Interviewer: The target is a thioesterase superfamily protein from Beijerinckia.

Target sequence: MNLWFRLLNIVLGSLVRRRLTFEEQSILLFRVMPHDLDLNVHMNNARYLALMDLGRIDFLLRSGVWRRVRKLGGHAVVGGLLVRFRRPLAPFQAVTLTTECVYWDEKWVYFSHQMKSAGRLVCLTVARTAFIRDGVVLPPHEVIPKEISSRSVPDWITQWSDLDGSFAGQLA

Starting minibinder: SKEARLAFIRLLIRGVQLIIIGVDNNLDITDEYIAKYHPTDPELRRNIRAAKKLLRAIRKAAVDLLKILREEEKQ

Predicted complex (target, then binder):
Amino acid sequence: MNLWFRLLNIVLGSLVRRRLTFEEQSILLFRVMPHDLDLNVHMNNARYLALMDLGRIDFLLRSGVWRRVRKLGGHAVVGGLLVRFRRPLAPFQAVTLTTECVYWDEKWVYFSHQMKSAGRLVCLTVARTAFIRDGVVLPPHEVIPKEISSRSVPDWITQWSDLDGSFAGQLA
Amino acid sequence: SKEARLAFIRLLIRGVQLIIIGVDNNLDITDEYIAKYHPTDPELRRNIRAAKKLLRAIRKAAVDLLKILREEEKQ
Repeated sequence: MNLWFRLLNIVLGSLVRRRLTFEEQSILLFRVMPHDLDLNVHMNNARYLALMDLGRIDFLLRSGVWRRVRKLGGHAVVGGLLVRFRRPLAPFQAVTLTTECVYWDEKWVYFSHQMKSAGRLVCLTVARTAFIRDGVVLPPHEVIPKEISSRSVPDWITQWSDLDGSFAGQLA
Repeated sequence: SKEARLAFIRLLIRGVQLIIIGVDNNLDITDEYIAKYHPTDPELRRNIRAAKKLLRAIRKAAVDLLKILREEEKQ
């Protein structure tokens, strides 16, 4: 229920909030509510990821990318996550969630999620996202405005891809 | 079309009504928390007040938007 309330605010808010360019950031402010917390101890790890989904939804709606994906009959999937938890959250604490696209290639769009409270880092995540139509990847260049060029690949993305390949090859 | 427009307006009205219900539920949860724990910590008390202020602001905006949508429904 509380996540659905936040989702509705984002979707309806997208009708009146200014549009984002693909190079800009989504910035969302949340208040932690008692039922965001796993009982009385600390926020459930899955709840952090669910709030970050809301950041991606806000970004995609306000950048116009989601409309282009849906027009092509596609949807979005997360194909990998890097997560770093730094600090716990308390009831009613204010949290700022910043979401931006940090890189994209022929298959993946990489979103960073930075969660801060009182100027201190709470959680940092990178989500590796693909757009899919009928089980096939929609290349990001079909849904990202053509005037936007991809950046040079960050070193840590290359390192992550290499590690992921080694890891999957040994355990698959 | 006129039918598609009216259907969309009615969908928005329902969405705004659900936002108001959600706000009232979160205000109730906040009041229940206060009643159960009797918080005395000054920082927690400030955060509770700020949370209620935000919820009330969202509620006001939602009520105002609902009035606008009801007028659009009549067109």

Designer: All structures and binding outcomes here are computed predictions, not measurements.

Interviewer: In the binder, Gly22 on helix 1 grazes target Phe5, and Ile48 on helix 2 rests against target Phe92. Is p.Gly22Val + p.Ile48Tyr bad news for binding?

Designer: Yes, predicted binding falls sharply, with no reliable placement on the target. Both mutations add bulk, so either could cause crowding. The start remains the running best.

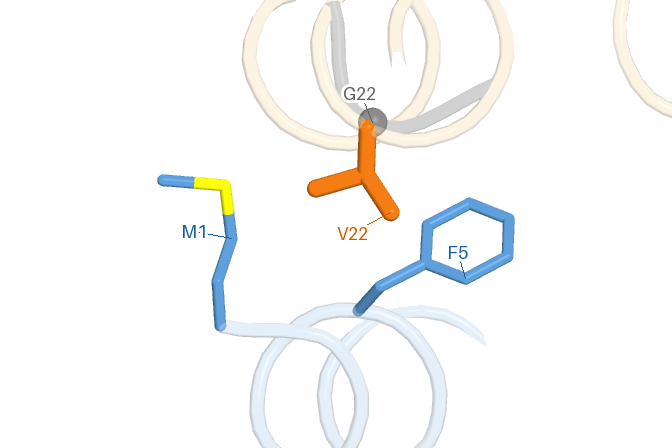
p.Gly22Val overlaid on the earlier pose near target Met1 and Phe5, with the old residue gray, the new orange and the target blue. The close-ups each come from a single predicted structure, whose polar contacts are dashed; the text follows the consensus of the predictions, so the two can differ.

Interviewer: Binder Tyr33 contacts target Pro34, Pro91 and Phe92, while binder Asn47 meets target Phe92 and hydrogen-bonds to target Arg31. Is p.Tyr33Val + p.Asn47Tyr a predicted improvement?

Designer: No, a large step backward, with no dependable pose. Losing the ring at 33 or crowding position 47 could be responsible.

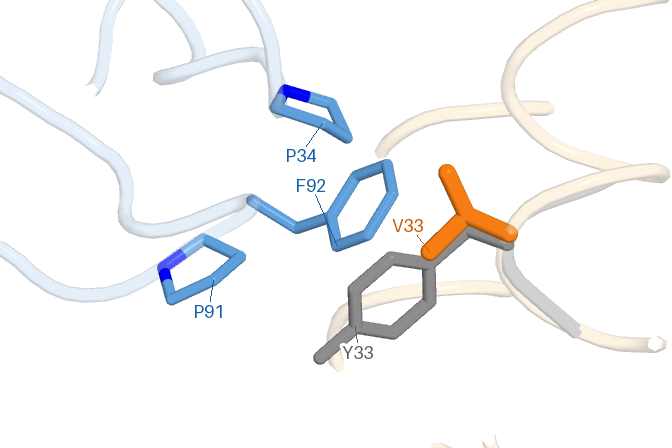
p.Tyr33Val overlaid on the earlier pose near target Pro34, Pro91 and Phe92.

Interviewer: Binder Ala50 brushes target Arg31. Should p.Tyr33Phe + p.Ala50Gln keep, gain or lose binding?

Designer: It is expected to keep it, and the running best stands. Phe33 retains tyrosine's partners, suggesting the hydroxyl is dispensable. Gln50 still only skims target Arg31, which loses its hydrogen bond with binder Asn47.

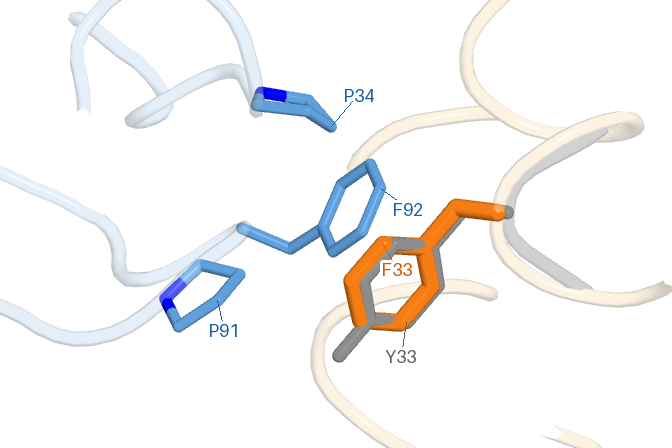
p.Tyr33Phe beside target Pro34, Pro91 and Phe92.

Interviewer: Binder Asn26 lies against target Met33, and binder Ala51 against target Arg31. Does p.Asn26Trp + p.Ala51Glu bind better or worse?

Designer: Far worse in the prediction, with no trustworthy pose. Glutamate can pair with arginine, but either larger side chain may lack room here.

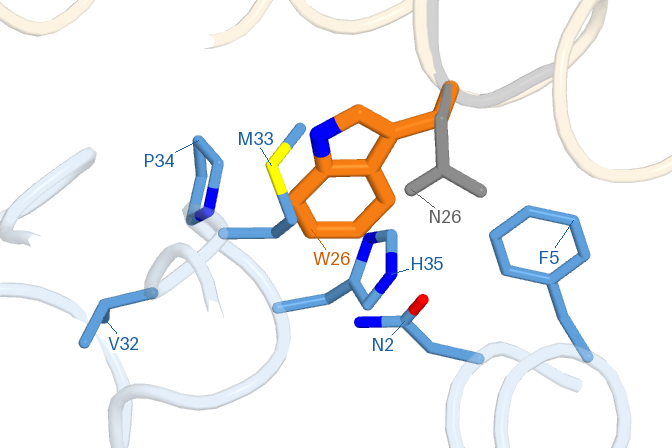
p.Asn26Trp overlaid on the earlier pose near target Asn2, Phe5 and Met33.

Interviewer: Is p.Asn47Ile alone, beside target Arg31 and Phe92, bad news?

Designer: Yes, modelled binding drops steeply and the pose becomes uncertain. Branched, nonpolar isoleucine probably fits poorly. Losing the hydrogen bond seems an incomplete explanation, since an earlier trial tolerates that.

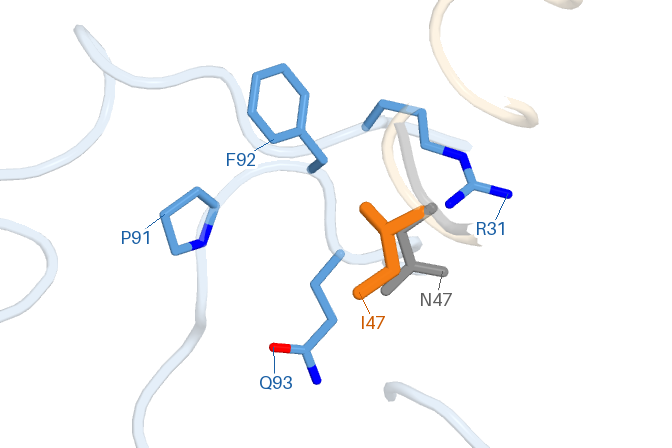
p.Asn47Ile overlaid on the earlier pose near target Arg31, Phe92 and Gln93.

Interviewer: Binder Leu44 lightly touches target Pro91 and Phe92, as binder Gly22 does target Phe5. Is p.Gly22Gln + p.Leu44Val a predicted improvement?

Designer: No, a major setback, without a convincing pose. Glutamine may crowd the interface, or valine may suit helix 2 less well than leucine.

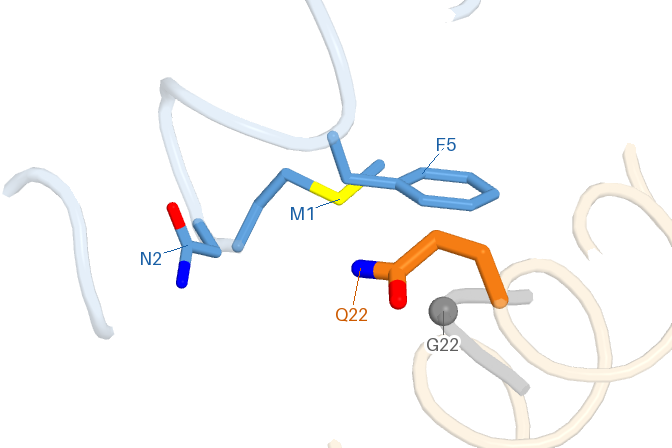
p.Gly22Gln beside target Met1, Asn2 and Phe5.

Interviewer: Binder Val23 leans on target Phe5. Should p.Val23Pro + p.Leu44Ala keep, gain or lose binding?

Designer: A heavy loss is expected, and the placement is unclear. Proline lacks the backbone hydrogen a helix needs and may distort helix 1, though shortening Leu44 could also matter.

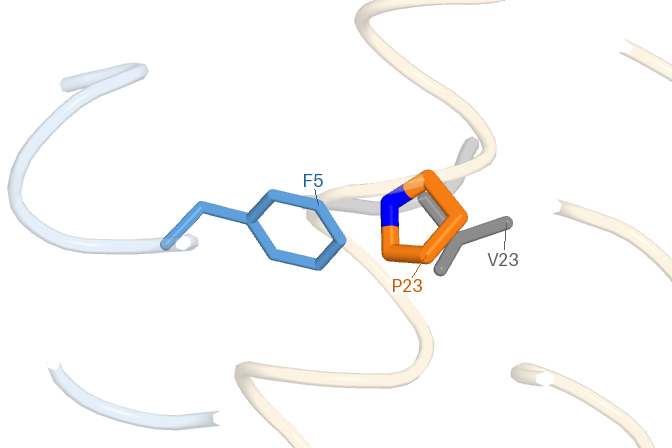
p.Val23Pro overlaid on the earlier pose near target Phe5.

Interviewer: Binder Thr30 and Asn47 both contact target Phe92. Does p.Thr30Ile + p.Asn47Trp bind better or worse?

Designer: Worse; predicted binding drops, with no settled pose. The space around that ring may not accept more bulk. The start is still the running best.

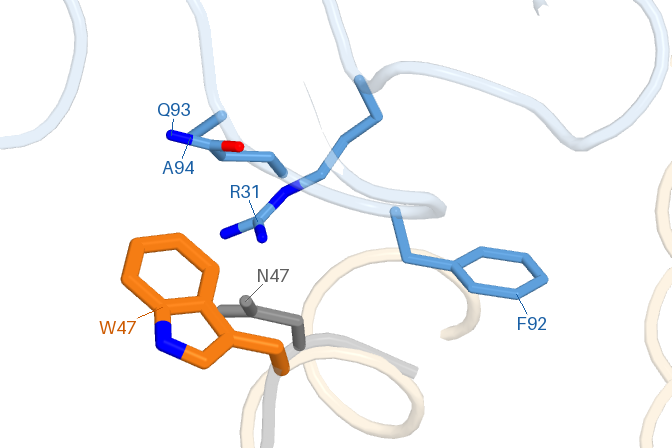
p.Asn47Trp overlaid on the earlier pose near target Arg31, Phe92 and Gln93.

Interviewer: Binder Ile29, on helix 1, sits against target Pro34 and His35. Is p.Ile29Ala bad news?

Designer: No, it's good news for predicted binding, and becomes the running best. Ala29 keeps only target Pro34. Binder Leu44 settles against target Pro91, while target Arg31 loses its hydrogen bond with binder Asn47 and its contact with binder Ala51. Small, helix-friendly alanine may let the binder seat more comfortably.

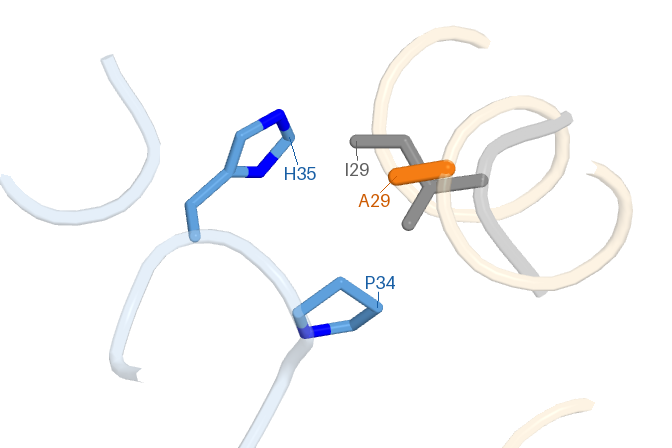
p.Ile29Ala beside target Pro34 and His35.

Interviewer: Binder Ile58, on helix 2, has no lasting target contact. Is adding p.Ile58Asn a predicted improvement?

Designer: Yes, and it carries forward. Asn58 has no consistent target partner either, and a hydrogen bond between binder Asn26 and target Asn2 disappears. The contacts don't explain this gain.

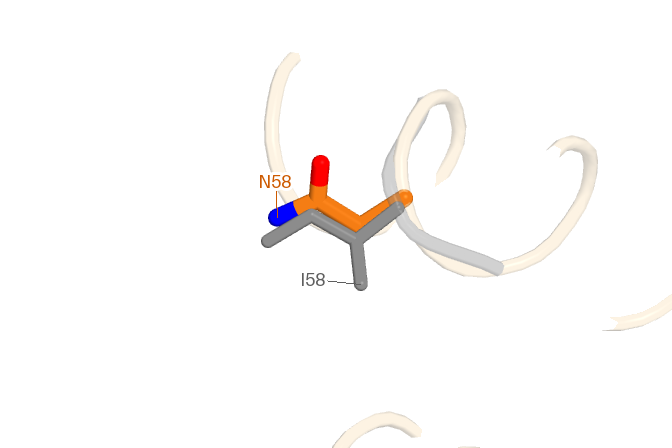
p.Ile58Asn, with no target residue near enough to draw.

Interviewer: Binder Asn26 now touches target Met33, and binder Tyr33 touches target Pro91 and Phe92. Should p.Asn26Glu + p.Tyr33Phe keep, gain or lose binding?

Designer: A gain is expected, and both join the running best. Glu26 keeps target Met33, reaches target Phe5 and Asn2, and hydrogen-bonds to the latter. Phe33 adds target Leu37 and Val41. Glutamate's reach and phenylalanine's match to a nonpolar patch could each help, but this trial cannot separate them.

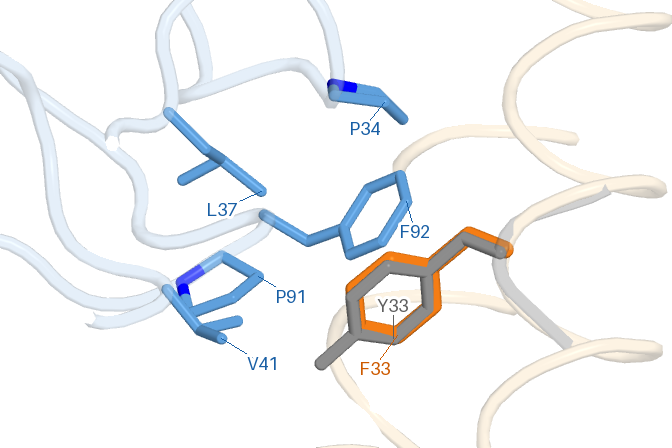
p.Tyr33Phe among target Pro34, Leu37, Val41, Pro91 and Phe92.

Interviewer: Binder Val23 contacts target Phe5, while binder Leu54 has no regular target partner. Does p.Val23Ala + p.Leu54Glu bind better or worse?

Designer: Better; predicted binding improves, and both are kept. Ala23 still meets target Phe5, and Glu54 lies along target Arg31, forming a salt bridge. Binder Leu55 reaches target Phe5, and binder Asn58 hydrogen-bonds to target Asn9. Meanwhile, binder Glu26 and Phe33 release target Met33 and Val41, respectively. Charge pairing and a closer fit may both contribute.

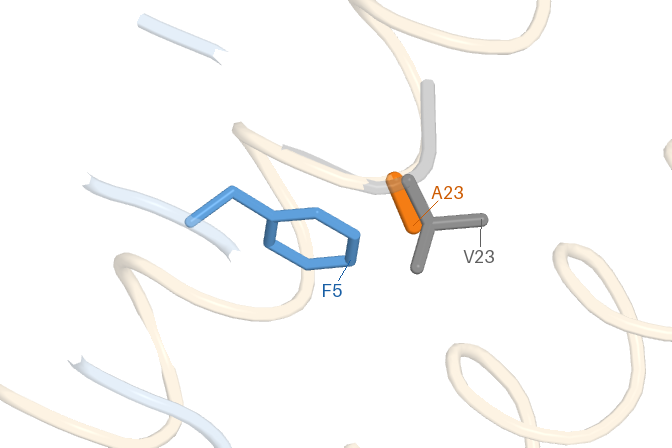
p.Val23Ala beside target Phe5.

Interviewer: Binder Leu18, on helix 1, rests on target Leu8. Is p.Leu18Met bad news?

Designer: No, neither good nor bad in the prediction, so Leu18 stays. Methionine touches target Trp4 instead, apparently trading one hydrophobic contact for a comparable one.

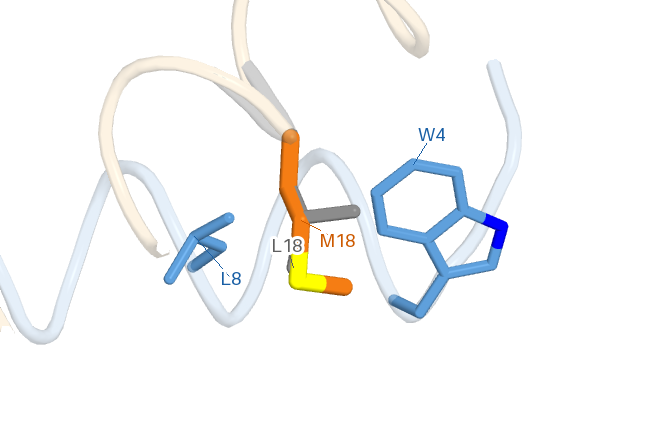
p.Leu18Met beside target Trp4 and Leu8.

Interviewer: Binder Gly22 still grazes target Phe5, and binder Phe33 contacts target Pro34, Leu37, Pro91 and Phe92. Is p.Gly22Ala + p.Phe33His a predicted improvement?

Designer: No, a step backward. Ala22 meets target Phe5 as binder Ala23 loses it, His33 misses target Leu37, and binder Asn58 loses its hydrogen bond, although binder Glu26 regains target Met33. The added methyl may shift the helix, or polar histidine may suit the nonpolar patch poorly.

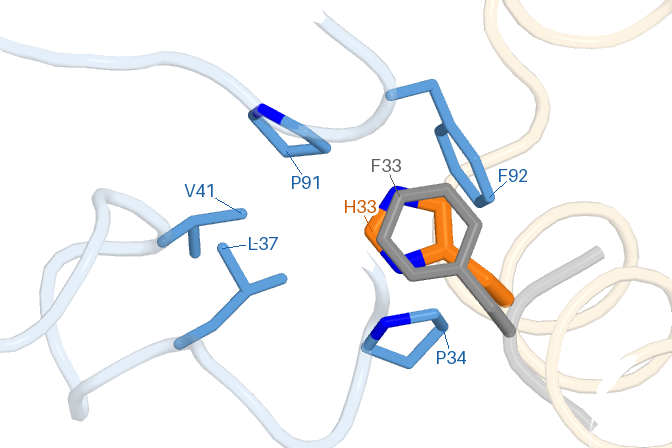
p.Phe33His among target Pro34, Leu37, Val41, Pro91 and Phe92.

Interviewer: Binder Ile19 nestles among target Phe5, Leu8, Asn9 and Leu12. Should p.Ile19Leu + p.Gly22Val keep, gain or lose binding?

Designer: It is expected to lose binding. Leu19 retains only target Leu8. Val22 meets target Met1 and Phe5, while binder Ala23 and Glu26 lose that ring, and Glu26 trades target Asn2 for Met33. Valine may wedge the helices apart, or leucine may be a poorer shape.

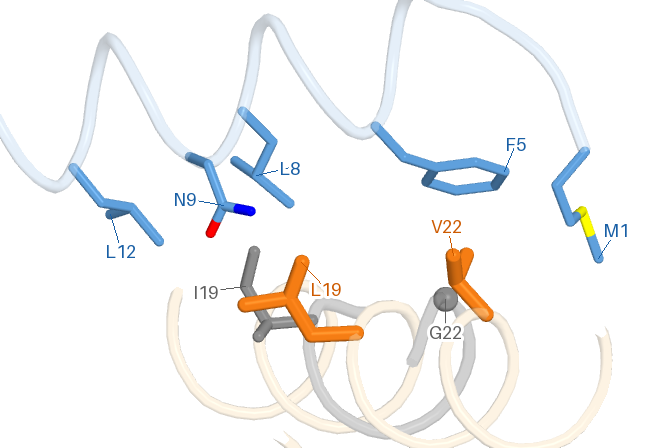
p.Ile19Leu + p.Gly22Val near target Met1, Phe5, Leu8, Asn9 and Leu12.

Interviewer: Binder Asn25 makes no persistent target contact, and binder Asn47 touches target Phe92. Does p.Asn25Tyr + p.Asn47Tyr bind better or worse?

Designer: Much worse, by prediction. Tyr25 contacts target Met1, Phe5 and His35, hydrogen-bonding to the histidine, and Tyr47 contacts target Phe92 and Gln93. Target Met33 and Val41 are touched again, but binder Ile19, Ala23 and Glu26 all lose target Phe5. The new rings may gain their contacts at the expense of a better fit.

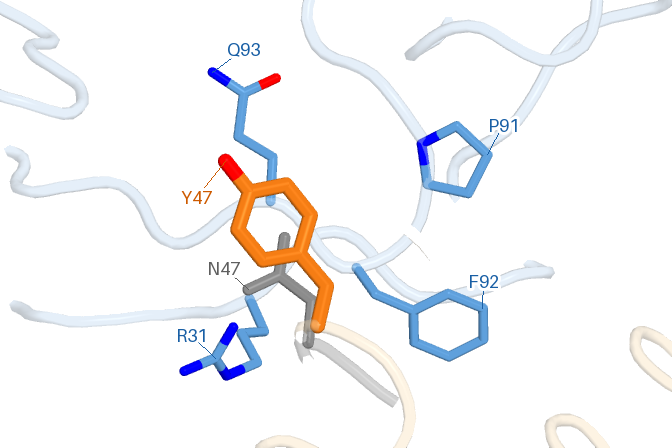
p.Asn47Tyr beside target Arg31, Pro91, Phe92 and Gln93.

Interviewer: Which design is best overall?

Designer: The one carrying p.Val23Ala + p.Asn26Glu + p.Ile29Ala + p.Tyr33Phe + p.Leu54Glu + p.Ile58Asn. It is predicted to bind far better than the start, with a confidently modelled interface.

Its sequence: SKEARLAFIRLLIRGVQLIIIGADNELDATDEFIAKYHPTDPELRRNIRAAKKELRANRKAAVDLLKILREEEKQ

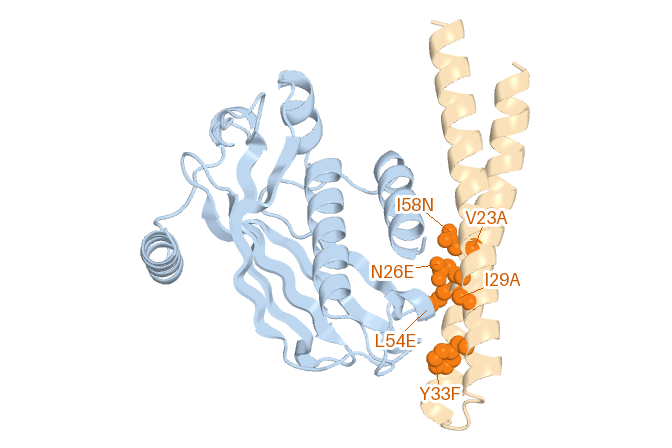
The final complex, with the target pale blue, the binder pale orange and side chains that differ from the start as orange spheres.

Interviewer: What does this target want from a binder?

Designer: The predictions favor snug coverage of two largely hydrophobic patches. At the target helix bearing Phe5, Leu8 and Leu12, they favor binder Ile19, supported by Leu55 and by leucine or methionine at 18, with small Gly22 and Ala23 leaving room. At target Pro34, Leu37, Pro91 and Phe92, they favor a nonpolar ring at binder position 33 and alanine at 29, backed by Thr30, Leu44, Asn47, Ile48 and Ala51.

Around those patches, the favored design uses polar side chains: binder Glu54 pairs with target Arg31, binder Asn58 hydrogen-bonds to target Asn9, and binder Glu26 reaches target Asn2 and Phe5.

The predictions argue against enlarging binder Gly22, placing large hydrophobic residues at 47, putting proline at 23, or using valine or histidine at 33. Of those warnings, only isoleucine at 47 rests on a single mutation; the others are inferred from paired changes.